User: What chemical problem does this site on the DUF6894 family protein from Roseovarius pose for an antibody Fv?

Target: MAHFYFDVNDGRKRSVDDYGVTYNIKDEAKQAAMRELSLIIRDDLPDGERANYVVTVRDETSTPIYVVMAAVMGESLLEYT

Starting Fv: VH: QVQLVQSGAEVKKPGSSVKVSCKASGGFQYNLRISWVRQAPGQGLEWMGWIKPSRDKRNYAQKFQGRVIITADESSNTAYMELNSLKSEDTAVYYCAKHDYLPSDDGGGHYGRAIQIWGQGTMVTVSS VL: DIVLTQTPLSLPVSLGDQASISCRSSQSLLDSFGNINLHWYLQKPGQSPKLLIYKVSNRLSGVPDRFSGSGSGTDFTLKISRVEAEDLGVYFCSQVTDDYEVTFGAGTKLELK

Co-folded model of the target and the binder:
Amino acid sequence: MAHFYFDVNDGRKRSVDDYGVTYNIKDEAKQAAMRELSLIIRDDLPDGERANYVVTVRDETSTPIYVVMAAVMGESLLEYT
Amino acid sequence: QVQLVQSGAEVKKPGSSVKVSCKASGGFQYNLRISWVRQAPGQGLEWMGWIKPSRDKRNYAQKFQGRVIITADESSNTAYMELNSLKSEDTAVYYCAKHDYLPSDDGGGHYGRAIQIWGQGTMVTVSS
Amino acid sequence: DIVLTQTPLSLPVSLGDQASISCRSSQSLLDSFGNINLHWYLQKPGQSPKLLIYKVSNRLSGVPDRFSGSGSGTDFTLKISRVEAEDLGVYFCSQVTDDYEVTFGAGTKLELK
């Protein structure tokens, strides 16, 4: 069992996790970071054409051990037909 | 486990305002949404709105639009609900409550975005 | 706006009875992922509501199997196979939209005859 912290940078603001979550193994924390990112994308519509999200997992010594990122980009296309 | 601890009971006069606090003992995770729900004595539950502190996003129920202000302070892990222009029919217990934000394999949410964790409630009495 | 209509508003029972509570939605509760986010709560006197059933039919951990939820479309039912004293209180159905907008039914008071 180990304790992990999940920081989020949404391109505007860095949210630092001071409380963390306990998992049985490190791989569970990596999966949780991926799932957290998917929820951010689902729930947080970009205000503009681009958004970048970074979730960083830190261990109990505050050492980053895993990072997962996503970019959302939209672009208008010219109409020719 | 996250617990939501609310401020104490208040007695208010008609026309005044009330501000109820709600502290999250587990802190404010990025995906946290907190709703406010009220219940008049002997009556049902009435959703007032939610806040997502990380994005500073809010949504208010139509009935309360213009009278309710929901805010949060991430540094203190505390959400607030302020209700203005109080009337006697605003006498109720006011709850803060945390939504489910666990993802599911299909992306829809493990507990269907259900309100899972409720504060203990704050009685607000509006009387002349 | 989504309206949830609960019937009955009061349900007098004897201990050991079966109980059935209806919740009807004014419109489909299907979300963008194909889930129906209809939930059931029990509020005992002097307490905050507690989640019992989520997504129509799923019991939350620790909820006895005498509680069952069912339904489809706009019609949903909570059943208690054998009512116990600890089951008395007010039951609410609830829905949550994709944008976390919440509706509650008016409640059904399960009380002794």

Reply: The site mixes many acidic side chains with basic ones and a few hydrophobic ones, so a binder must cover nonpolar surface while finding partners for nearby charges. All structures and binding effects here are predicted, not measured. Numbering is sequential along each chain.

User: The first step is heavy Asn31Tyr/Lys52Tyr. Asn31 rests on target Leu39, and Lys52 pairs with target Asp44. Would it beat the starting design?

Reply: Probably not; it is predicted to fall far short, with no reliable pose. Lost charge pairing or added bulk could be responsible.

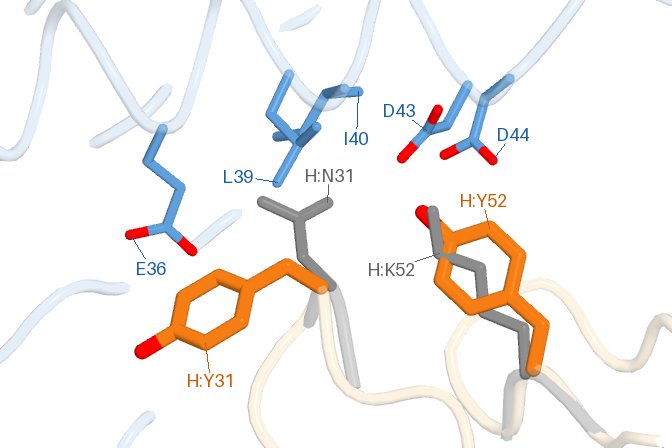
Heavy Asn31Tyr/Lys52Tyr near target Leu39 and Asp44, with old side chains gray, new ones orange and target residues blue. The close-ups each come from a single predicted structure, whose polar contacts are dashed; the discussion ignores those that don't recur across predictions.

User: Next is heavy Tyr30Gln/Ser54Leu/Arg55Pro/Arg113Lys. Tyr30 lies against target Val8, Ser15 and Ile40 and hydrogen-bonds to Asp10 and Asp44. Ser54's backbone bonds to target Lys13, Arg55 pairs with Asp10, and Arg113 sits near Arg42. Is this a downgrade?

Reply: Yes, a large predicted downgrade, again without a dependable pose. Removing both the ring and a salt bridge may leave too little anchorage.

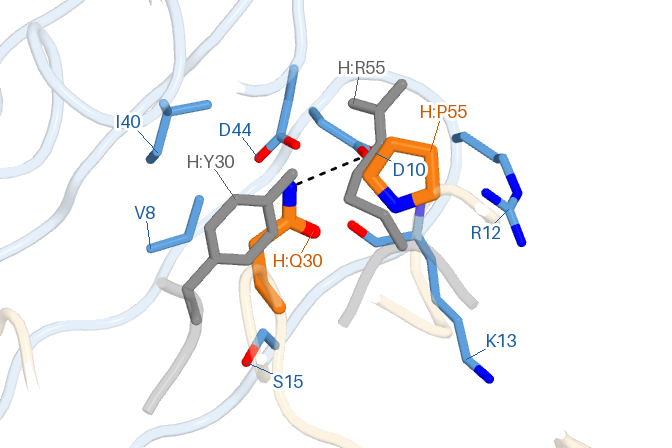
Heavy Tyr30Gln/Arg55Pro near target Val8, Asp10 and Asp44.

User: Does heavy Gly108Pro with light Phe33Gln improve affinity? Gly108 has no steady contact; Phe33 leans on target Arg42.

Reply: Yes, predicted affinity is better, making this the current lead. Gln33 only grazes Arg42, but light Tyr100 gains a hydrogen bond to it. Pro108 makes no lasting contact, though it may stiffen CDR-H3.

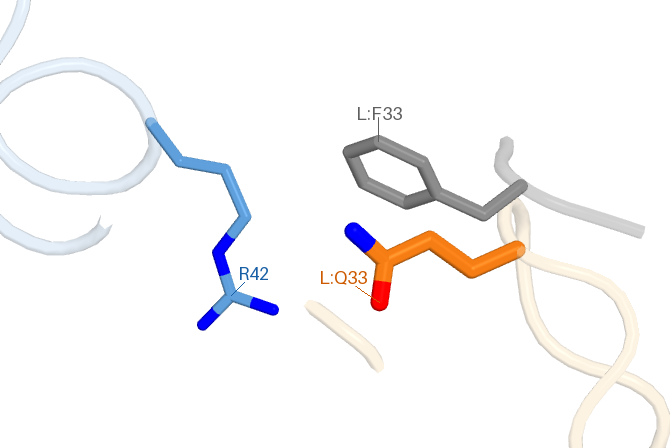
Light Phe33Gln beside target Arg42.

User: Consider heavy Arg33Phe/Pro53Gln/Arg113Asn with light Tyr100Arg. Arg33 pairs with target Asp43, Pro53 grazes Lys13, Arg113 neighbors Arg42, and Tyr100 touches Arg42 and Asp43. Would it beat the current lead?

Reply: Probably not; it is expected to fall short. Gln53 bonds to target Lys13, and light Arg100 pairs with Asp43 but brings positive charge near Arg42. That repulsion and losing heavy Arg33's salt bridge may outweigh the gains.

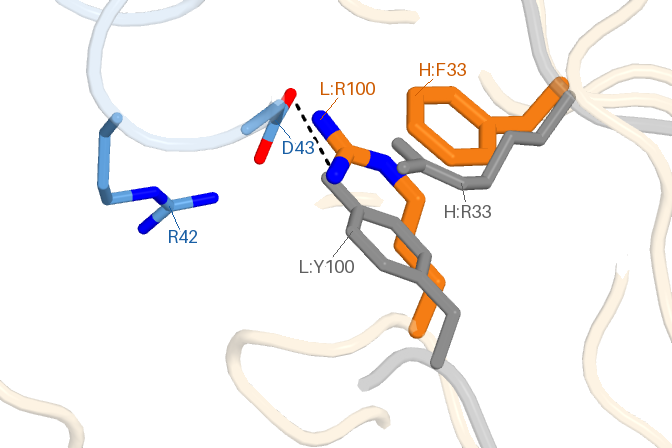
Light Tyr100Arg and heavy Arg33Phe beside target Arg42 and Asp43.

User: Is heavy Gly26Tyr with light Gln33Tyr/Asn35Glu/Ile36Thr a downgrade? Gly26 brushes target Tyr19, Gln33 brushes Arg42, and the other two lack steady contacts.

Reply: No, a predicted upgrade, and it becomes the current lead. Heavy Tyr26 packs against target Tyr19, light Tyr33 against Arg42, and heavy Gly27's backbone bonds to Asp18. The rings plausibly help by covering more surface, though neither is tested alone.

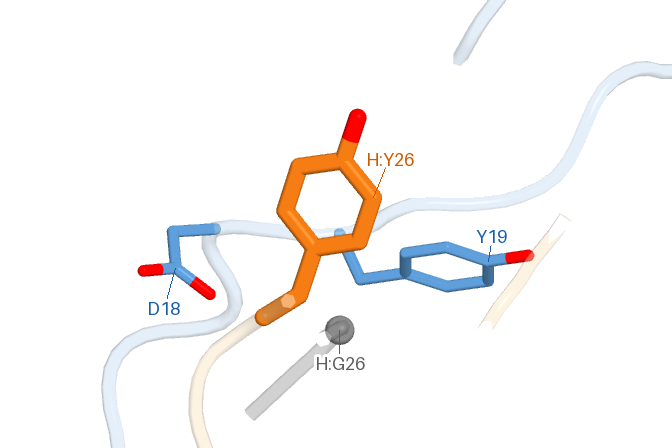
Heavy Gly26Tyr beside target Asp18 and Tyr19.

User: Does heavy Tyr30Thr/Arg55Gln/Tyr101Thr/Ser104Tyr improve affinity? Tyr30 occupies the target's Val8/Ile40 patch, Arg55 rests on Asp44, Tyr101 skims Leu39, and Ser104 skims Arg35.

Reply: No, predicted affinity is much poorer, and the pose changes. Gln55 bonds to the target backbone at Asp43 and Asp44, but Thr30 merely grazes Arg12. Vacating the patch probably matters.

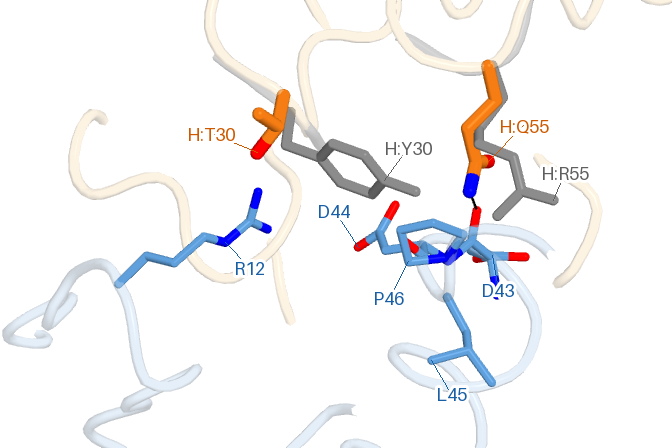
Heavy Tyr30Thr/Arg55Gln near target Arg12, Asp43 and Asp44.

User: In heavy Gln29Thr/Gly109Tyr, Gln29 starts bonded to target Asp17 and against Tyr19, while Gly109 has no stable partner. Would the variant beat the current lead?

Reply: Probably not; they are predicted to be even. Thr29 loses the hydrogen bond while Tyr109 settles against target Arg35, perhaps an equal trade.

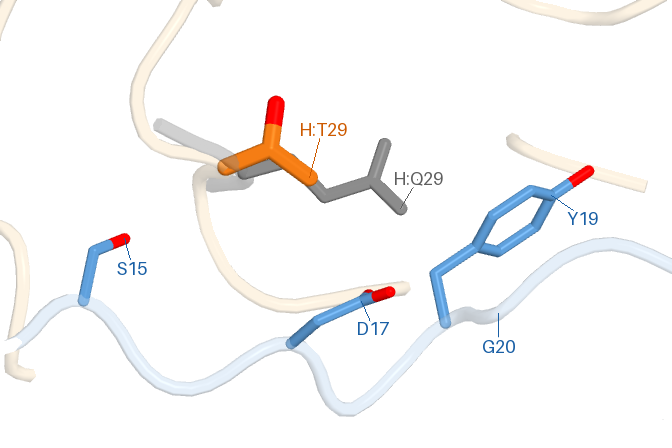
Heavy Gln29Thr near target Asp17 and Tyr19.

User: Is heavy Tyr30Ala/Leu102Tyr a downgrade? Tyr30 covers target Val8 and Ile40 and bonds to Asp10; Leu102 just reaches Glu36.

Reply: Yes, a steep one in the predictions. The pose shifts: Ala30 touches target Val8 but not Ile40, Tyr102 finds no partner, and heavy Val2 and Tyr26 leave Tyr19. A methyl group seems unable to replace the ring.

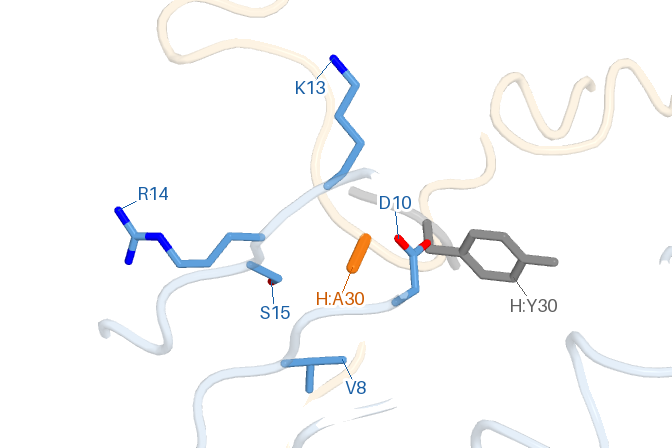
Heavy Tyr30Ala near target Val8, Asp10 and Lys13.

User: Does heavy Asn31Leu/His99Leu with light Asp99Lys improve affinity? Only Asn31 steadily touches the target, at Leu39.

Reply: Yes, computed affinity improves, and this is now the current lead. In a shifted pose, Leu31 contacts target Leu39, Ile40 and Asp43, heavy Tyr30 bonds to Asp44, and heavy Lys52 pairs with Asp43. Leucine plausibly suits this helix's nonpolar face, though the other substitutions may contribute indirectly.

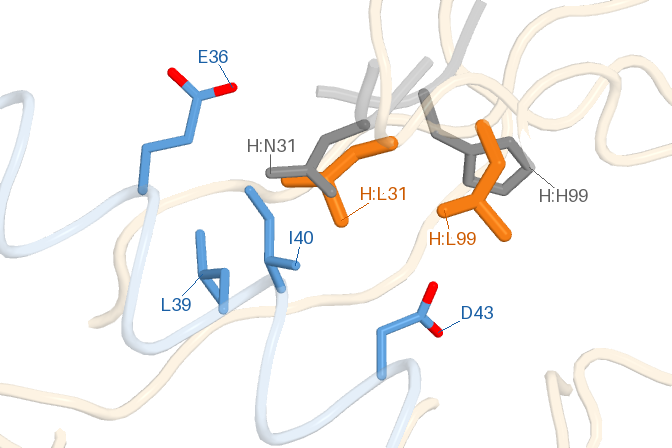
Heavy Asn31Leu/His99Leu near target Leu39, Ile40 and Asp43.

User: Would heavy Tyr30Gly with light Tyr33Leu beat the current lead? Tyr30 links target Asp10 and Asp44 by hydrogen bonds; Tyr33 rests on Arg42 and bonds to its backbone.

Reply: Probably not; predicted binding is far weaker, and no trustworthy pose emerges. Both rings and their hydroxyls are gone, so either loss could matter.

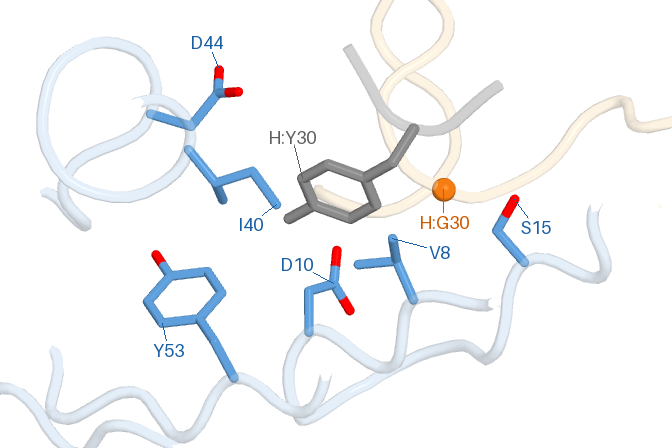
Heavy Tyr30Gly near target Val8, Asp10, Ile40 and Asp44.

User: Is heavy Pro103Glu/Gly109Tyr a downgrade? Pro103 lacks a steady partner, and Gly109 skims target Arg42.

Reply: No, the prediction is essentially a lateral move. Neither new side chain holds a contact, which may explain why.

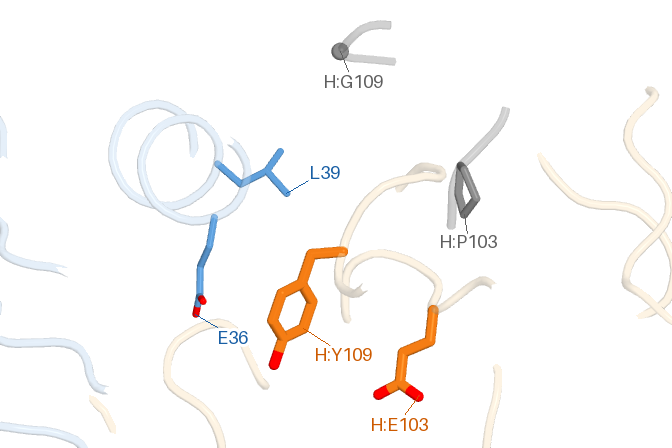
Heavy Pro103Glu/Gly109Tyr with target Glu36 and Leu39.

User: Does heavy Tyr30Asn/Ser54Thr improve affinity? Tyr30 reaches target Val8, Ile40, Asp10 and Asp44; Ser54 brushes Asp10 and Lys13.

Reply: No, modelled affinity is far poorer. Thr54 still brushes target Lys13, and Asn30 keeps Val8 and Ile40 but loses both hydrogen bonds, apparently being too short. Heavy Lys52 also loses its pairing with Asp44.

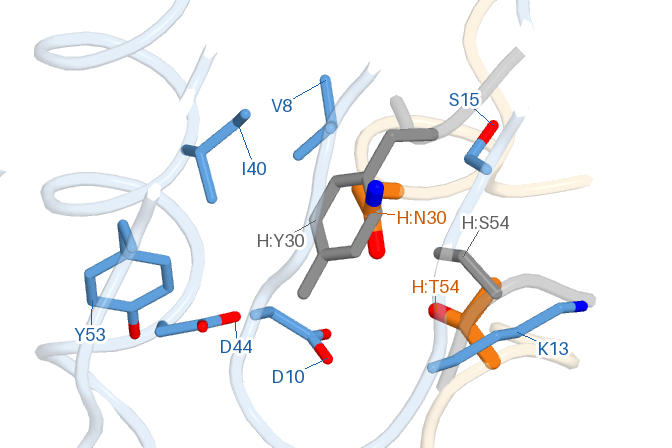
Heavy Tyr30Asn/Ser54Thr near target Val8, Lys13 and Ile40.

User: Would heavy Pro103Glu with light Asn58Asp beat the current lead? Neither old residue steadily touches the target.

Reply: Most likely, yes; the prediction makes it the current lead. Glu103 grazes target Arg35 and Asp58 has no steady contact, while heavy Pro108 gains packing against Arg35 and heavy Tyr26 against Asp18. Glu103 also appeared in a tie, and these contacts leave the cause uncertain.

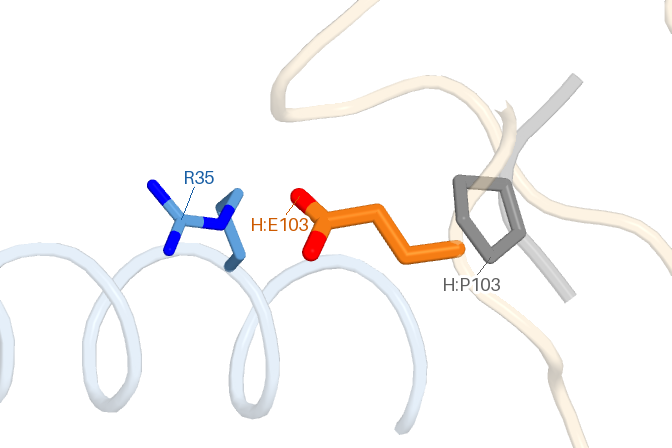
Heavy Pro103Glu beside target Arg35.

User: Is heavy Tyr26Lys/Arg33Lys/Ser54Arg with light Tyr33Glu a downgrade? Tyr26 covers target Asp18 and Tyr19, Arg33 pairs with Asp43, Ser54's backbone bonds to Lys13, and Tyr33 lies on Arg42.

Reply: Yes, a large predicted downgrade. Heavy Lys33 keeps the Asp43 bridge, and light Glu33 pairs with target Arg42, but light Glu35 loses its own pairing there. Heavy Lys26 loses Asp18, and heavy Arg54 bonds to Ser15 while approaching positive Lys13. Repulsion and lost aromatic packing are plausible costs.

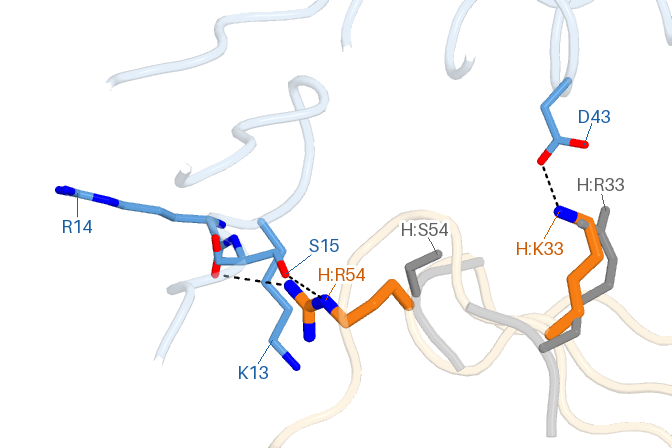
Heavy Ser54Arg/Arg33Lys near target Lys13, Ser15 and Asp43.

User: Does heavy Gln29Arg/Tyr30His/Lys52His/Lys57Asn improve affinity? Gln29 skims target Asp17, Tyr30 bonds to Asp10 and Asp44, Lys52 pairs with Asp43 and Asp44, and Lys57 with Asp47.

Reply: No, expected affinity drops sharply. Arg29 pairs with target Asp17 and Glu36, but His30 packs without hydrogen-bonding, His52 only grazes Asp43, and Asn57 keeps just a hydrogen bond to Asp47. This acidic stretch seems to favor full positive charges.

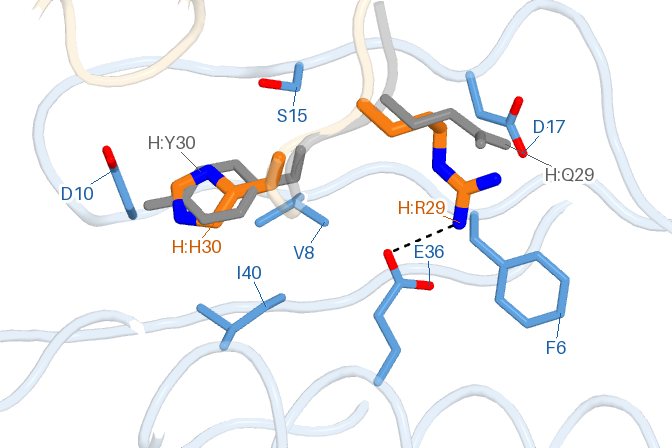
Heavy Tyr30His/Gln29Arg near target Val8, Asp10, Asp17 and Glu36.

User: Would heavy Gln29Thr/Gly107Asp beat the current lead? Gln29 brushes target Asp17 and Tyr19; Gly107 has no lasting contact.

Reply: Probably not; they come out even in the predictions. Thr29 still brushes Asp17 and Asp107 finds no partner, suggesting both positions are peripheral.

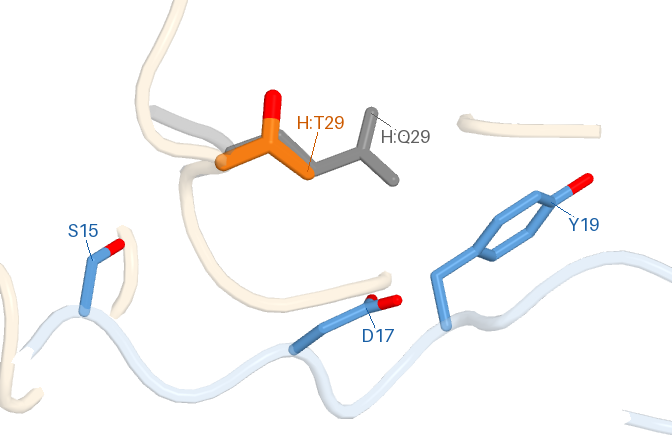
Heavy Gln29Thr near target Asp17 and Tyr19.

User: Which design is best overall?

Reply: The one carrying heavy Gly26Tyr/Asn31Leu/His99Leu/Pro103Glu/Gly108Pro and light Phe33Tyr/Asn35Glu/Ile36Thr/Asn58Asp/Asp99Lys. It is predicted to bind far better than the start, with moderate confidence in the interface.

Final Fv: VH: QVQLVQSGAEVKKPGSSVKVSCKASYGFQYLLRISWVRQAPGQGLEWMGWIKPSRDKRNYAQKFQGRVIITADESSNTAYMELNSLKSEDTAVYYCAKLDYLESDDGPGHYGRAIQIWGQGTMVTVSS VL: DIVLTQTPLSLPVSLGDQASISCRSSQSLLDSYGETNLHWYLQKPGQSPKLLIYKVSDRLSGVPDRFSGSGSGTDFTLKISRVEAEDLGVYFCSQVTDKYEVTFGAGTKLELK

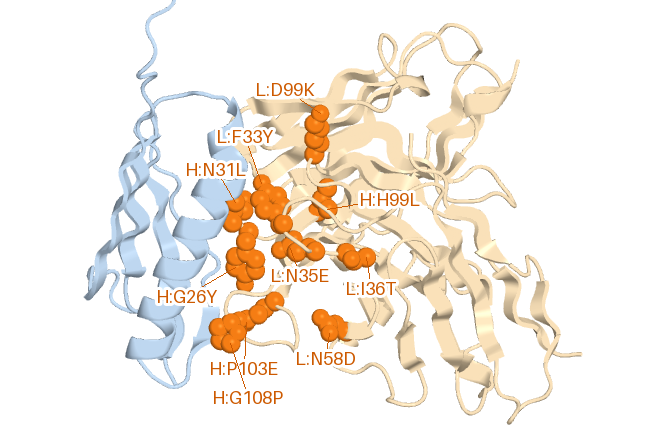
The final complex, with the target pale blue, the binder pale orange and side chains differing from the start as orange spheres.

User: What does this target want from a binder?

Reply: The predictions favor tyrosine at heavy 30, with its ring against target Val8 and Ile40 and hydrogen bonds to Asp10 and Asp44. Every variant replacing it fares far worse, although each carries other substitutions too.

They also favor nonpolar packing from heavy Leu31 on target Leu39 and Ile40, heavy Tyr26 on Tyr19, and light Tyr33 on Arg42. Heavy Arg33, Lys52, Arg55 and Lys57 supply positive charge for target Asp43, Asp44, Glu49 and Asp47, while light Glu35 meets Arg42 and light Tyr100 bonds to Asp43.

They disfavor variants that shrink heavy Tyr30, neutralize those basic residues, or add positive charge beside target Lys13 or Arg42. New salt bridges do not appear to repay the loss of these central contacts.